Interviewer: The target is a bacterial SET domain-containing protein-lysine N-methyltransferase, with this sequence: MLNPDVTVSKSELEGIGLIAARDIPVGAVIWKMEPDTIQLTPDKISTVRSEYHKFIHHYKDRFIFVQDDRMYINHSCDPNTWWADDETLIAKRNIKADEEVTYDYATTEITEETMHKFACNCGAANCRGSVTPGDFKDPDFQKEHEGHLPSWTVAAIAASKTGNILS

The starting minibinder is: SRRRRAGDDESTPIGRRMVALKLRMVRDVAERYEEGADEEDLRKELSVIGELMSDSMRERAARVFGGSPAADLIRDVLRSQ

Computed backbone of the complex, before any changes:
């Protein structure tokens, strides 16, 4: 379910995006996963052509196929939304009317199944220049998003620290 | 069946886009069938595409592609779900 004050419109960032129709206060729910969202196991994703993976997002140990306007949300390295839990995206700060609604794709898309590396044009002062599924490993990223990462990203961060020690 | 998913409701722009996407996925399978792609691989892909669809959407896809050289393949997989 997408917040009714968020609308699909032309994006200054990338083609089509989500725009606030009104001021949205910090902590307001932006998007919440519906209980009947289609979930796919990893083996099923590998049988689907990669060009369709852009409609599919990480969710715990599987993937979800999102069929609402959340699919138009663009990336920013300085986003105005982040996660309250595994299923709930909230306003990270006050969002003004006509401001584009964004999140950092690296908070959820931590493997190549759902996101390939792309050049970033978000214009943020902290822009990483490119966005990759490995960005969650960056200590600055981890500090920026502390307490607002999905459970599978938290687990992947913990695993990467163990692997770094052993390698 | 139950309340129709937003992605199957063509009264909305997103529903029309999602229906178009699912039909395009089946069309891509039909085209690769005509090009001689491996039928077992196509059956696996069609099975996953069918999981993205309601019962009525699967029946519609079988009708839309009823004249295709791949019609029997599409009908066999989508109606078995």

Designer: All the structures and outcomes here are model predictions, with no experimental test behind them.

Interviewer: The first design is I14Q+R17F+L21I, in the binder's first helix. What do the original residues touch?

Designer: On the target, I14 lies against D68, D69 and M71, R17 hydrogen-bonds to Y72, and L21 meets Y52, F55 and F65. The combination is expected to help, so it becomes the parent. Q14 hydrogen-bonds to the target's Y72 and Q67 backbone, F17 rests on F55 and M71, and I21 keeps Y52 and F55. An aromatic ring plausibly suits that hydrophobic patch, though no substitution can take the credit alone.

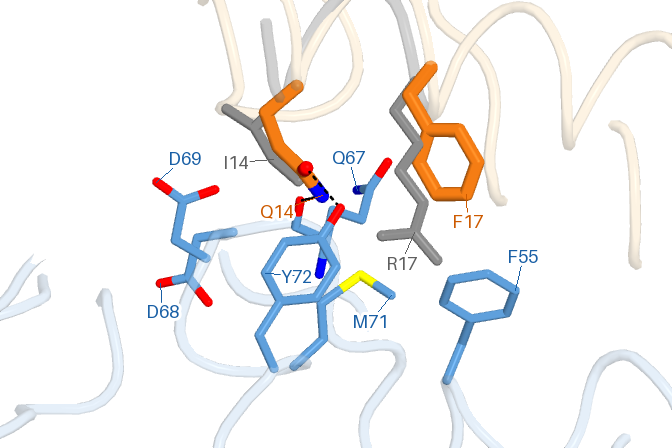
I14Q and R17F near target F55, Q67, D68, D69, M71 and Y72, with old side chains gray, new ones orange and target residues blue. Dashes in these pictures mark polar contacts in a single prediction; only those that persist from model to model count as bonds in the text.

Interviewer: What about R4S+M25A+D28N on that parent?

Designer: R4, in the binder's opening loop, grazes target D36. In the first helix, M25 contacts target Y52 and F65, while D28 forms a salt bridge with R49 and a hydrogen bond with Y52. Predicted binding is greatly reduced, and no reliable complex emerges. Alanine gives up hydrophobic bulk and asparagine gives up charge; either loss could matter.

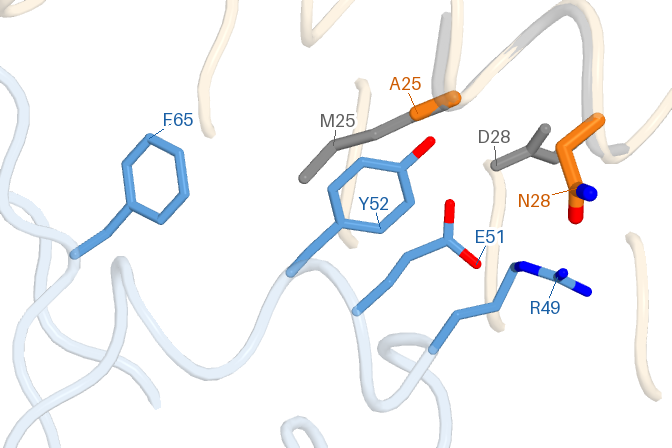
D28N and M25A, overlaid on the parent's pose, with target R49, E51, Y52 and F65.

Interviewer: And M25I+R32F+K44T?

Designer: Besides M25 on its aromatic partners, this involves binder R32, near the similarly charged target R49, and binder K44, which brushes target T47 from the second helix. These substitutions are expected to hurt badly, leaving the binder's placement uncertain. Branched isoleucine may fit where methionine does not bend to, but that is a guess among simultaneous changes.

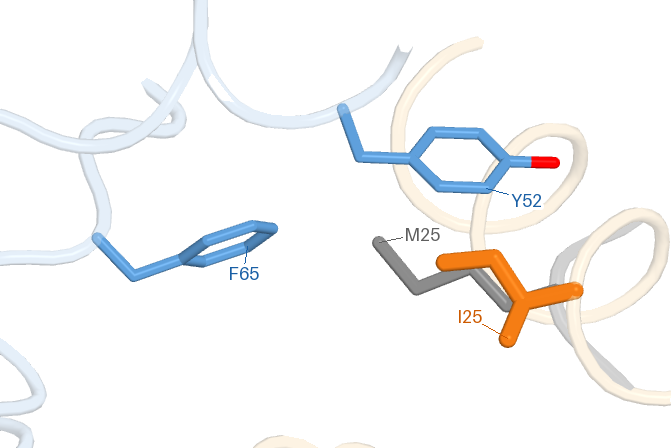
M25I, overlaid on the parent's pose, with target Y52 and F65.

Interviewer: What does R32W do by itself?

Designer: It removes the positive charge facing target R49. Predicted binding drops sharply, with no dependable pose. Relieving repulsion sounds attractive, but tryptophan may be too bulky or too hydrophobic here.

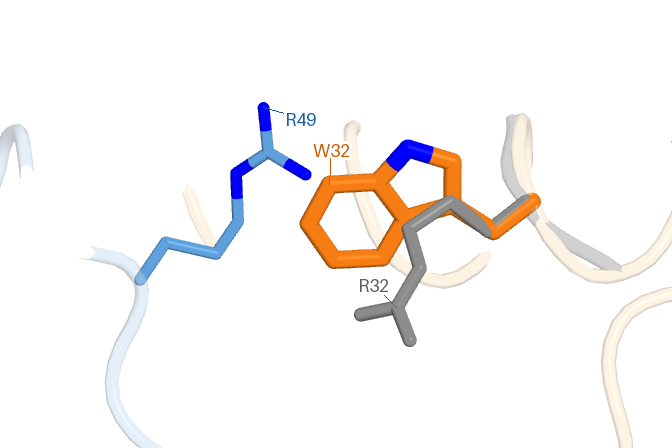
R32W, overlaid on the parent's pose, with target R49.

Interviewer: How about R32F alone?

Designer: The same arginine beside target R49 is replaced, and predicted binding is reduced, though less severely. The phenylalanine does lie against R49. Both aromatics therefore fare worse than arginine, for reasons the contacts don't reveal.

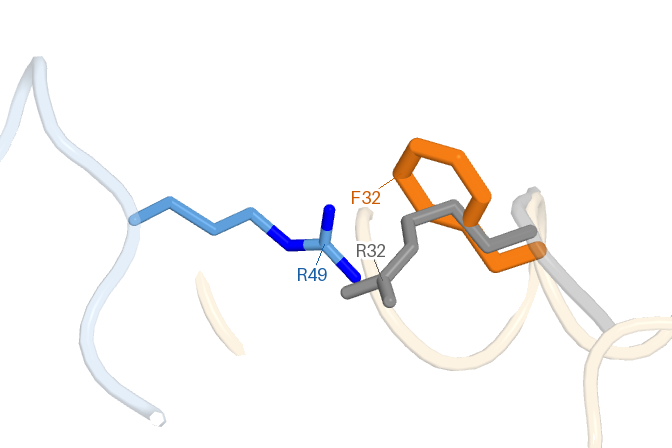
R32F beside target R49.

Interviewer: Next is Q14E+I21V+E45A.

Designer: Q14 hydrogen-bonds to the target's Q67 backbone and Y72, I21 sits on Y52 and F55, and E45, in the second helix, touches T47. The set is expected to hurt considerably, and the model settles on no clear arrangement. Glutamate could be repelled by target D68 and D69, while valine may leave a gap against the aromatic rings.

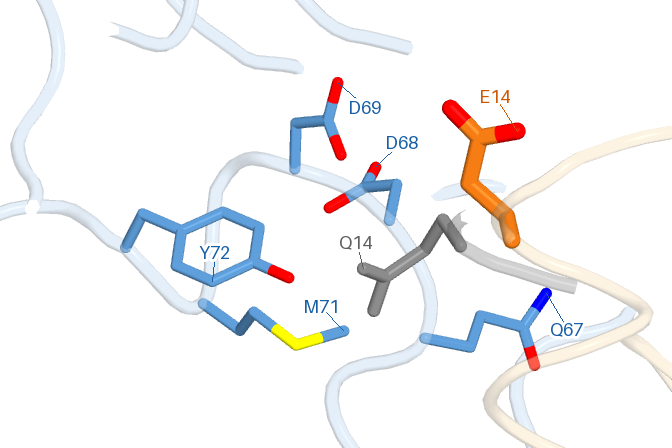
Q14E with target Q67, D68, D69, M71 and Y72.

Interviewer: What happens with Q14W+I21W+R24V?

Designer: Q14 and I21 have the contacts just described, and neighboring R24 only skims target Y52. Predicted binding is much reduced, without a trustworthy pose. The tryptophans may crowd the face that the first helix presents to the target.

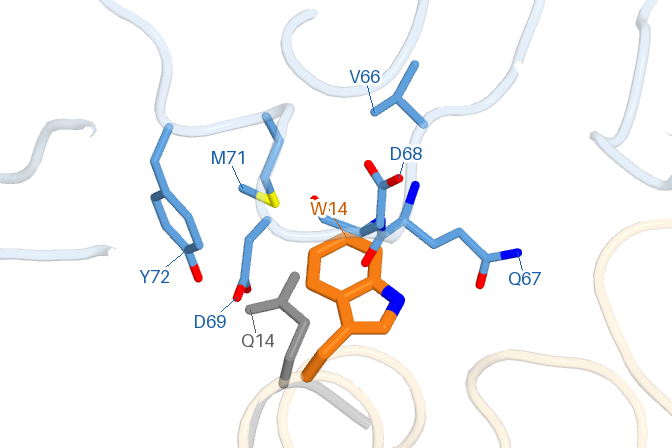
Q14W, overlaid on the parent's pose, with target V66, Q67, D68, D69, M71 and Y72.

Interviewer: And M18Y+E45Q+V48T?

Designer: Binder M18, in the first helix, rests on target F55, F65 and Q67. In the second, E45 touches target T47 and V48 touches target K44. Predicted binding is about unchanged, and the parent stays. Y18 hydrogen-bonds to the target's D68 backbone and T48 to T47, but Y18 lacks the F65 contact and binder Q14 loses its hydrogen bonds. The gains and losses may cancel.

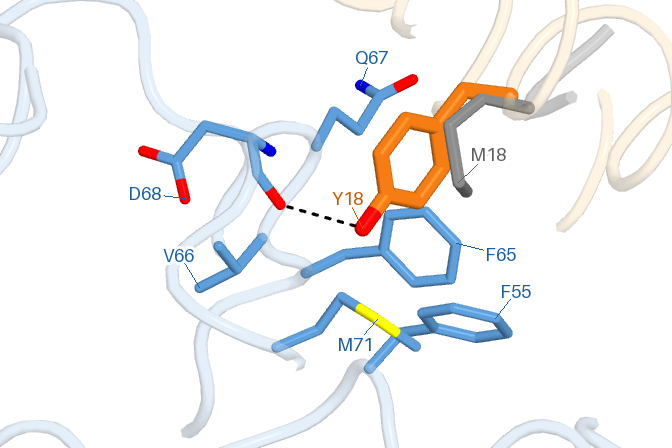
M18Y with target F55, F65, V66, Q67, D68 and M71.

Interviewer: How does R4D+A6R+F17R fare?

Designer: In the binder's loop, R4 grazes target D36 and A6 touches D68, while F17 covers F55 and M71. This design is expected to hurt substantially. D4 finds no stable partner, R6 meets target I38, and R17 reaches V8 and Y72 and forms a salt bridge with D69. That bridge may be poor compensation for the missing ring, although the loop changes and Q14's lost hydrogen bonds could also contribute.

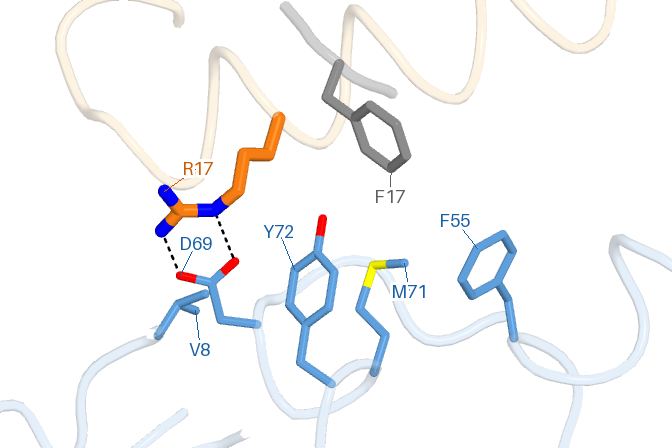
F17R with target V8, F55, D69, M71 and Y72.

Interviewer: What about Q14K+E51M+L52W?

Designer: Q14 hydrogen-bonds to the target's Q67 backbone and Y72. In the second helix, binder E51 pairs with the charge of target K44, and L52 nestles against I38, L40 and F65. Predicted binding falls steeply. Yet K14 forms a salt bridge with target D69, M51 touches I38, L40 and K44, and W52 extends to target V48 and I56. Binder M18 loses F55 and Q67, so the larger residues may displace it, but the contacts offer no clear explanation.

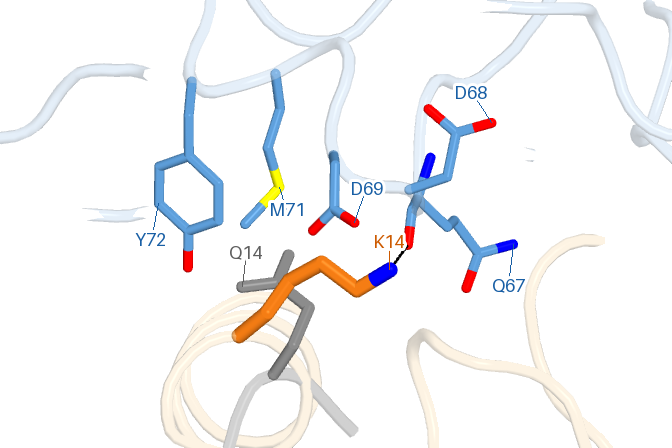
Q14K with target Q67, D68, D69, M71 and Y72.

Interviewer: Then M25L on its own?

Designer: M25 lies against target Y52 and F65. Even this conservative substitution is expected to hurt greatly, and no convincing complex forms in the model. Methionine's slender, flexible chain probably matters, which would also fit the designs carrying alanine or isoleucine there.

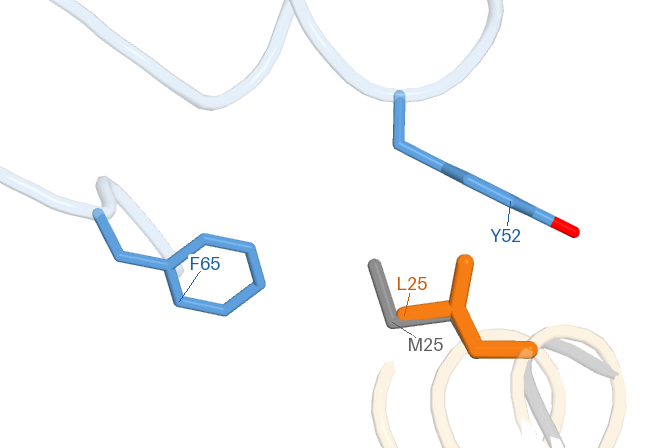
M25L, overlaid on the parent's pose, with target Y52 and F65.

Interviewer: And R5Y+A6Q+K22F?

Designer: The loop residues R5 and A6 touch target I38 and D68, and K22, in the first helix, hydrogen-bonds to Q67. Predicted binding is strongly reduced. Y5 now lies on target Q67, Q6 hardly reaches it, and F22 meets F65. Losing the loop's original contacts or the lysine's hydrogen bond could be responsible.

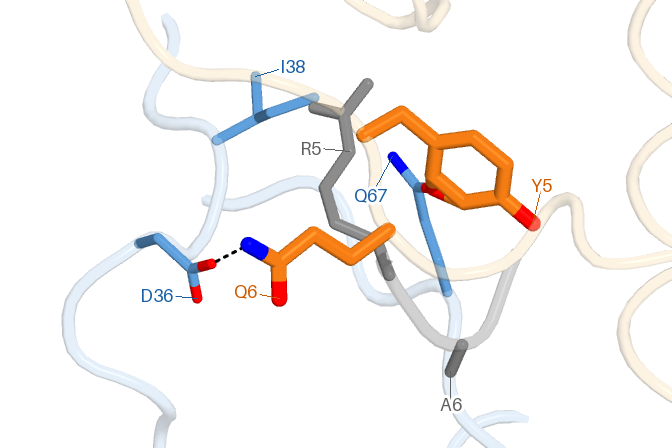
R5Y and A6Q with target D36, I38 and Q67, the parent overlaid on the new pose.

Interviewer: What comes of F17I+R24I+D28N?

Designer: F17 covers target F55 and M71, R24 skims Y52, and D28 bonds with R49 and Y52. Together these are expected to hurt severely, with no well-defined pose. D28N again appears in a large loss, which suggests its charge matters, but removing the ring at binder position 17 is also a candidate.

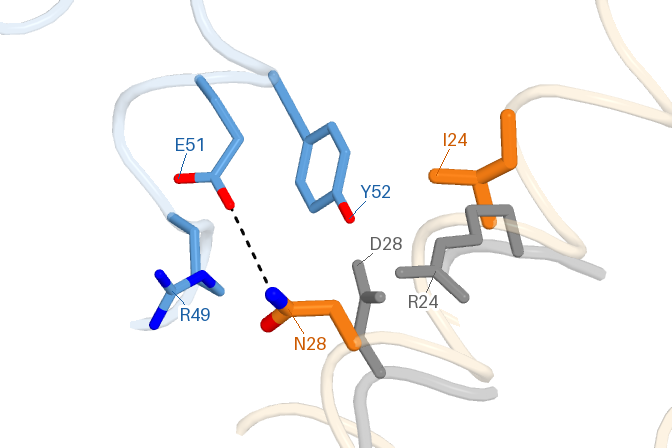
D28N and R24I with target R49, E51 and Y52.

Interviewer: What about the binder's E51L alone?

Designer: That glutamate lies along target K44 and forms a salt bridge with it. Predicted binding is essentially unchanged, so the parent is retained. Leucine still touches the lysine, suggesting that contact with its hydrocarbon stem serves about as well as pairing with its charge.

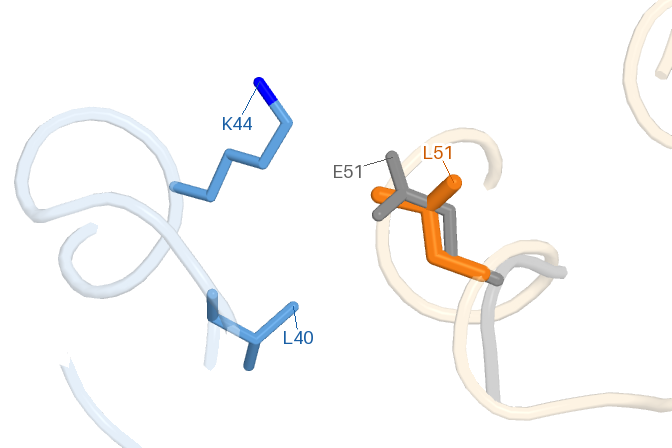
Binder E51L with target L40 and K44.

Interviewer: And Q14L?

Designer: Q14 touches target D68 and hydrogen-bonds to Y72 and the Q67 backbone. Predicted binding is improved, and this becomes the parent. L14 fits against target D68, D69, M71 and Y72. Elsewhere, binder G7 gains a backbone-to-backbone hydrogen bond with target Q67, binder M18 reaches M71, and binder R32 touches R49. A snug nonpolar fit seems worth more here than glutamine's hydrogen bonds.

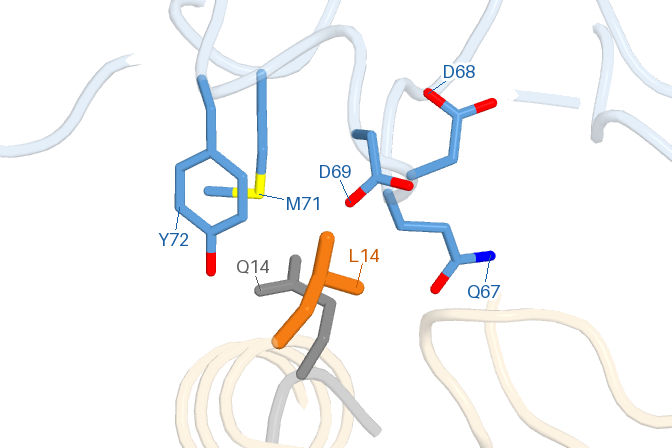
Q14L with target Q67, D68, D69, M71 and Y72.

Interviewer: What does P13A do to that parent?

Designer: P13, in the binder's first helix, has no lasting contact with the target. Predicted binding stays about the same, and the substitution is not kept. Alanine makes no steady contact either, which probably explains the indifference.

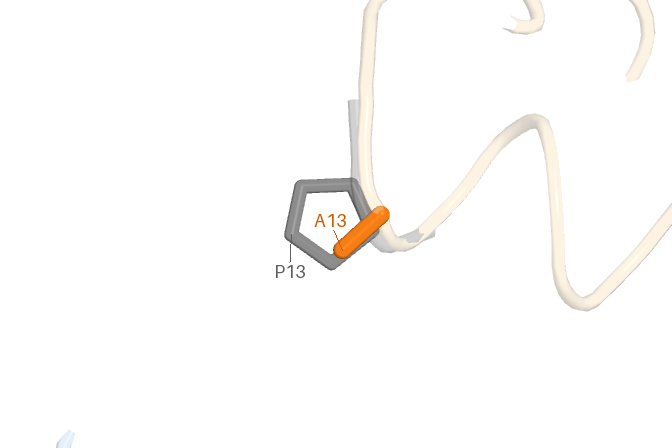
P13A, with no target residue close enough to be drawn.

Interviewer: Which design is best overall?

Designer: The one carrying I14L+R17F+L21I relative to the start, which has improved predicted binding and a confidently modelled interface: SRRRRAGDDESTPLGRFMVAIKLRMVRDVAERYEEGADEEDLRKELSVIGELMSDSMRERAARVFGGSPAADLIRDVLRSQ

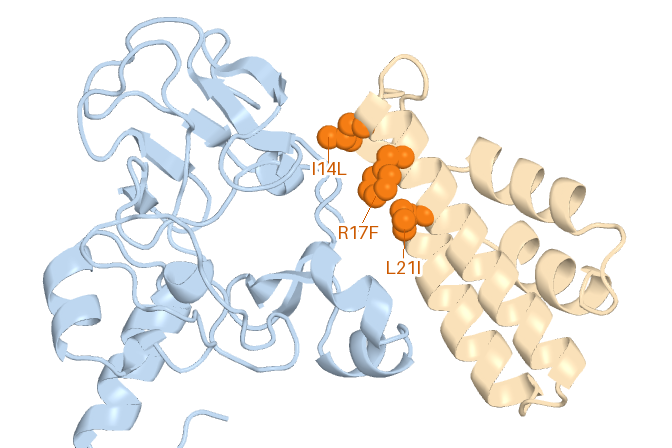
The final complex, with the target pale blue, the binder pale orange and side chains that differ from the start as orange spheres.

Interviewer: So what does this target want from a binder?

Designer: The predictions favor a hydrophobic helix face over the target's Y52, F55, F65, M71 and Y72. On the binder, that means leucine at 14, methionine at 25, and the combination of F17, M18 and I21, although only the first two are supported by single substitutions. Binder L52 adds contact with target I38 and F65.

Around that core, the favored design has binder D28 bonding with target R49 and Y52, K22 with Q67, and a loop whose backbone also meets Q67. Binder position 51 accepts glutamate or leucine, and 13 accepts proline or alanine.

The predictions argue against aromatics in place of binder R32 and against even leucine in place of M25. Less certainly, they disfavor tryptophan at binder positions 14, 21 or 52, a charge at 14 or 17, and neutralizing D28. Added salt bridges or hydrogen bonds do not guarantee better predicted binding; a close fit on the hydrophobic patch appears to count for more.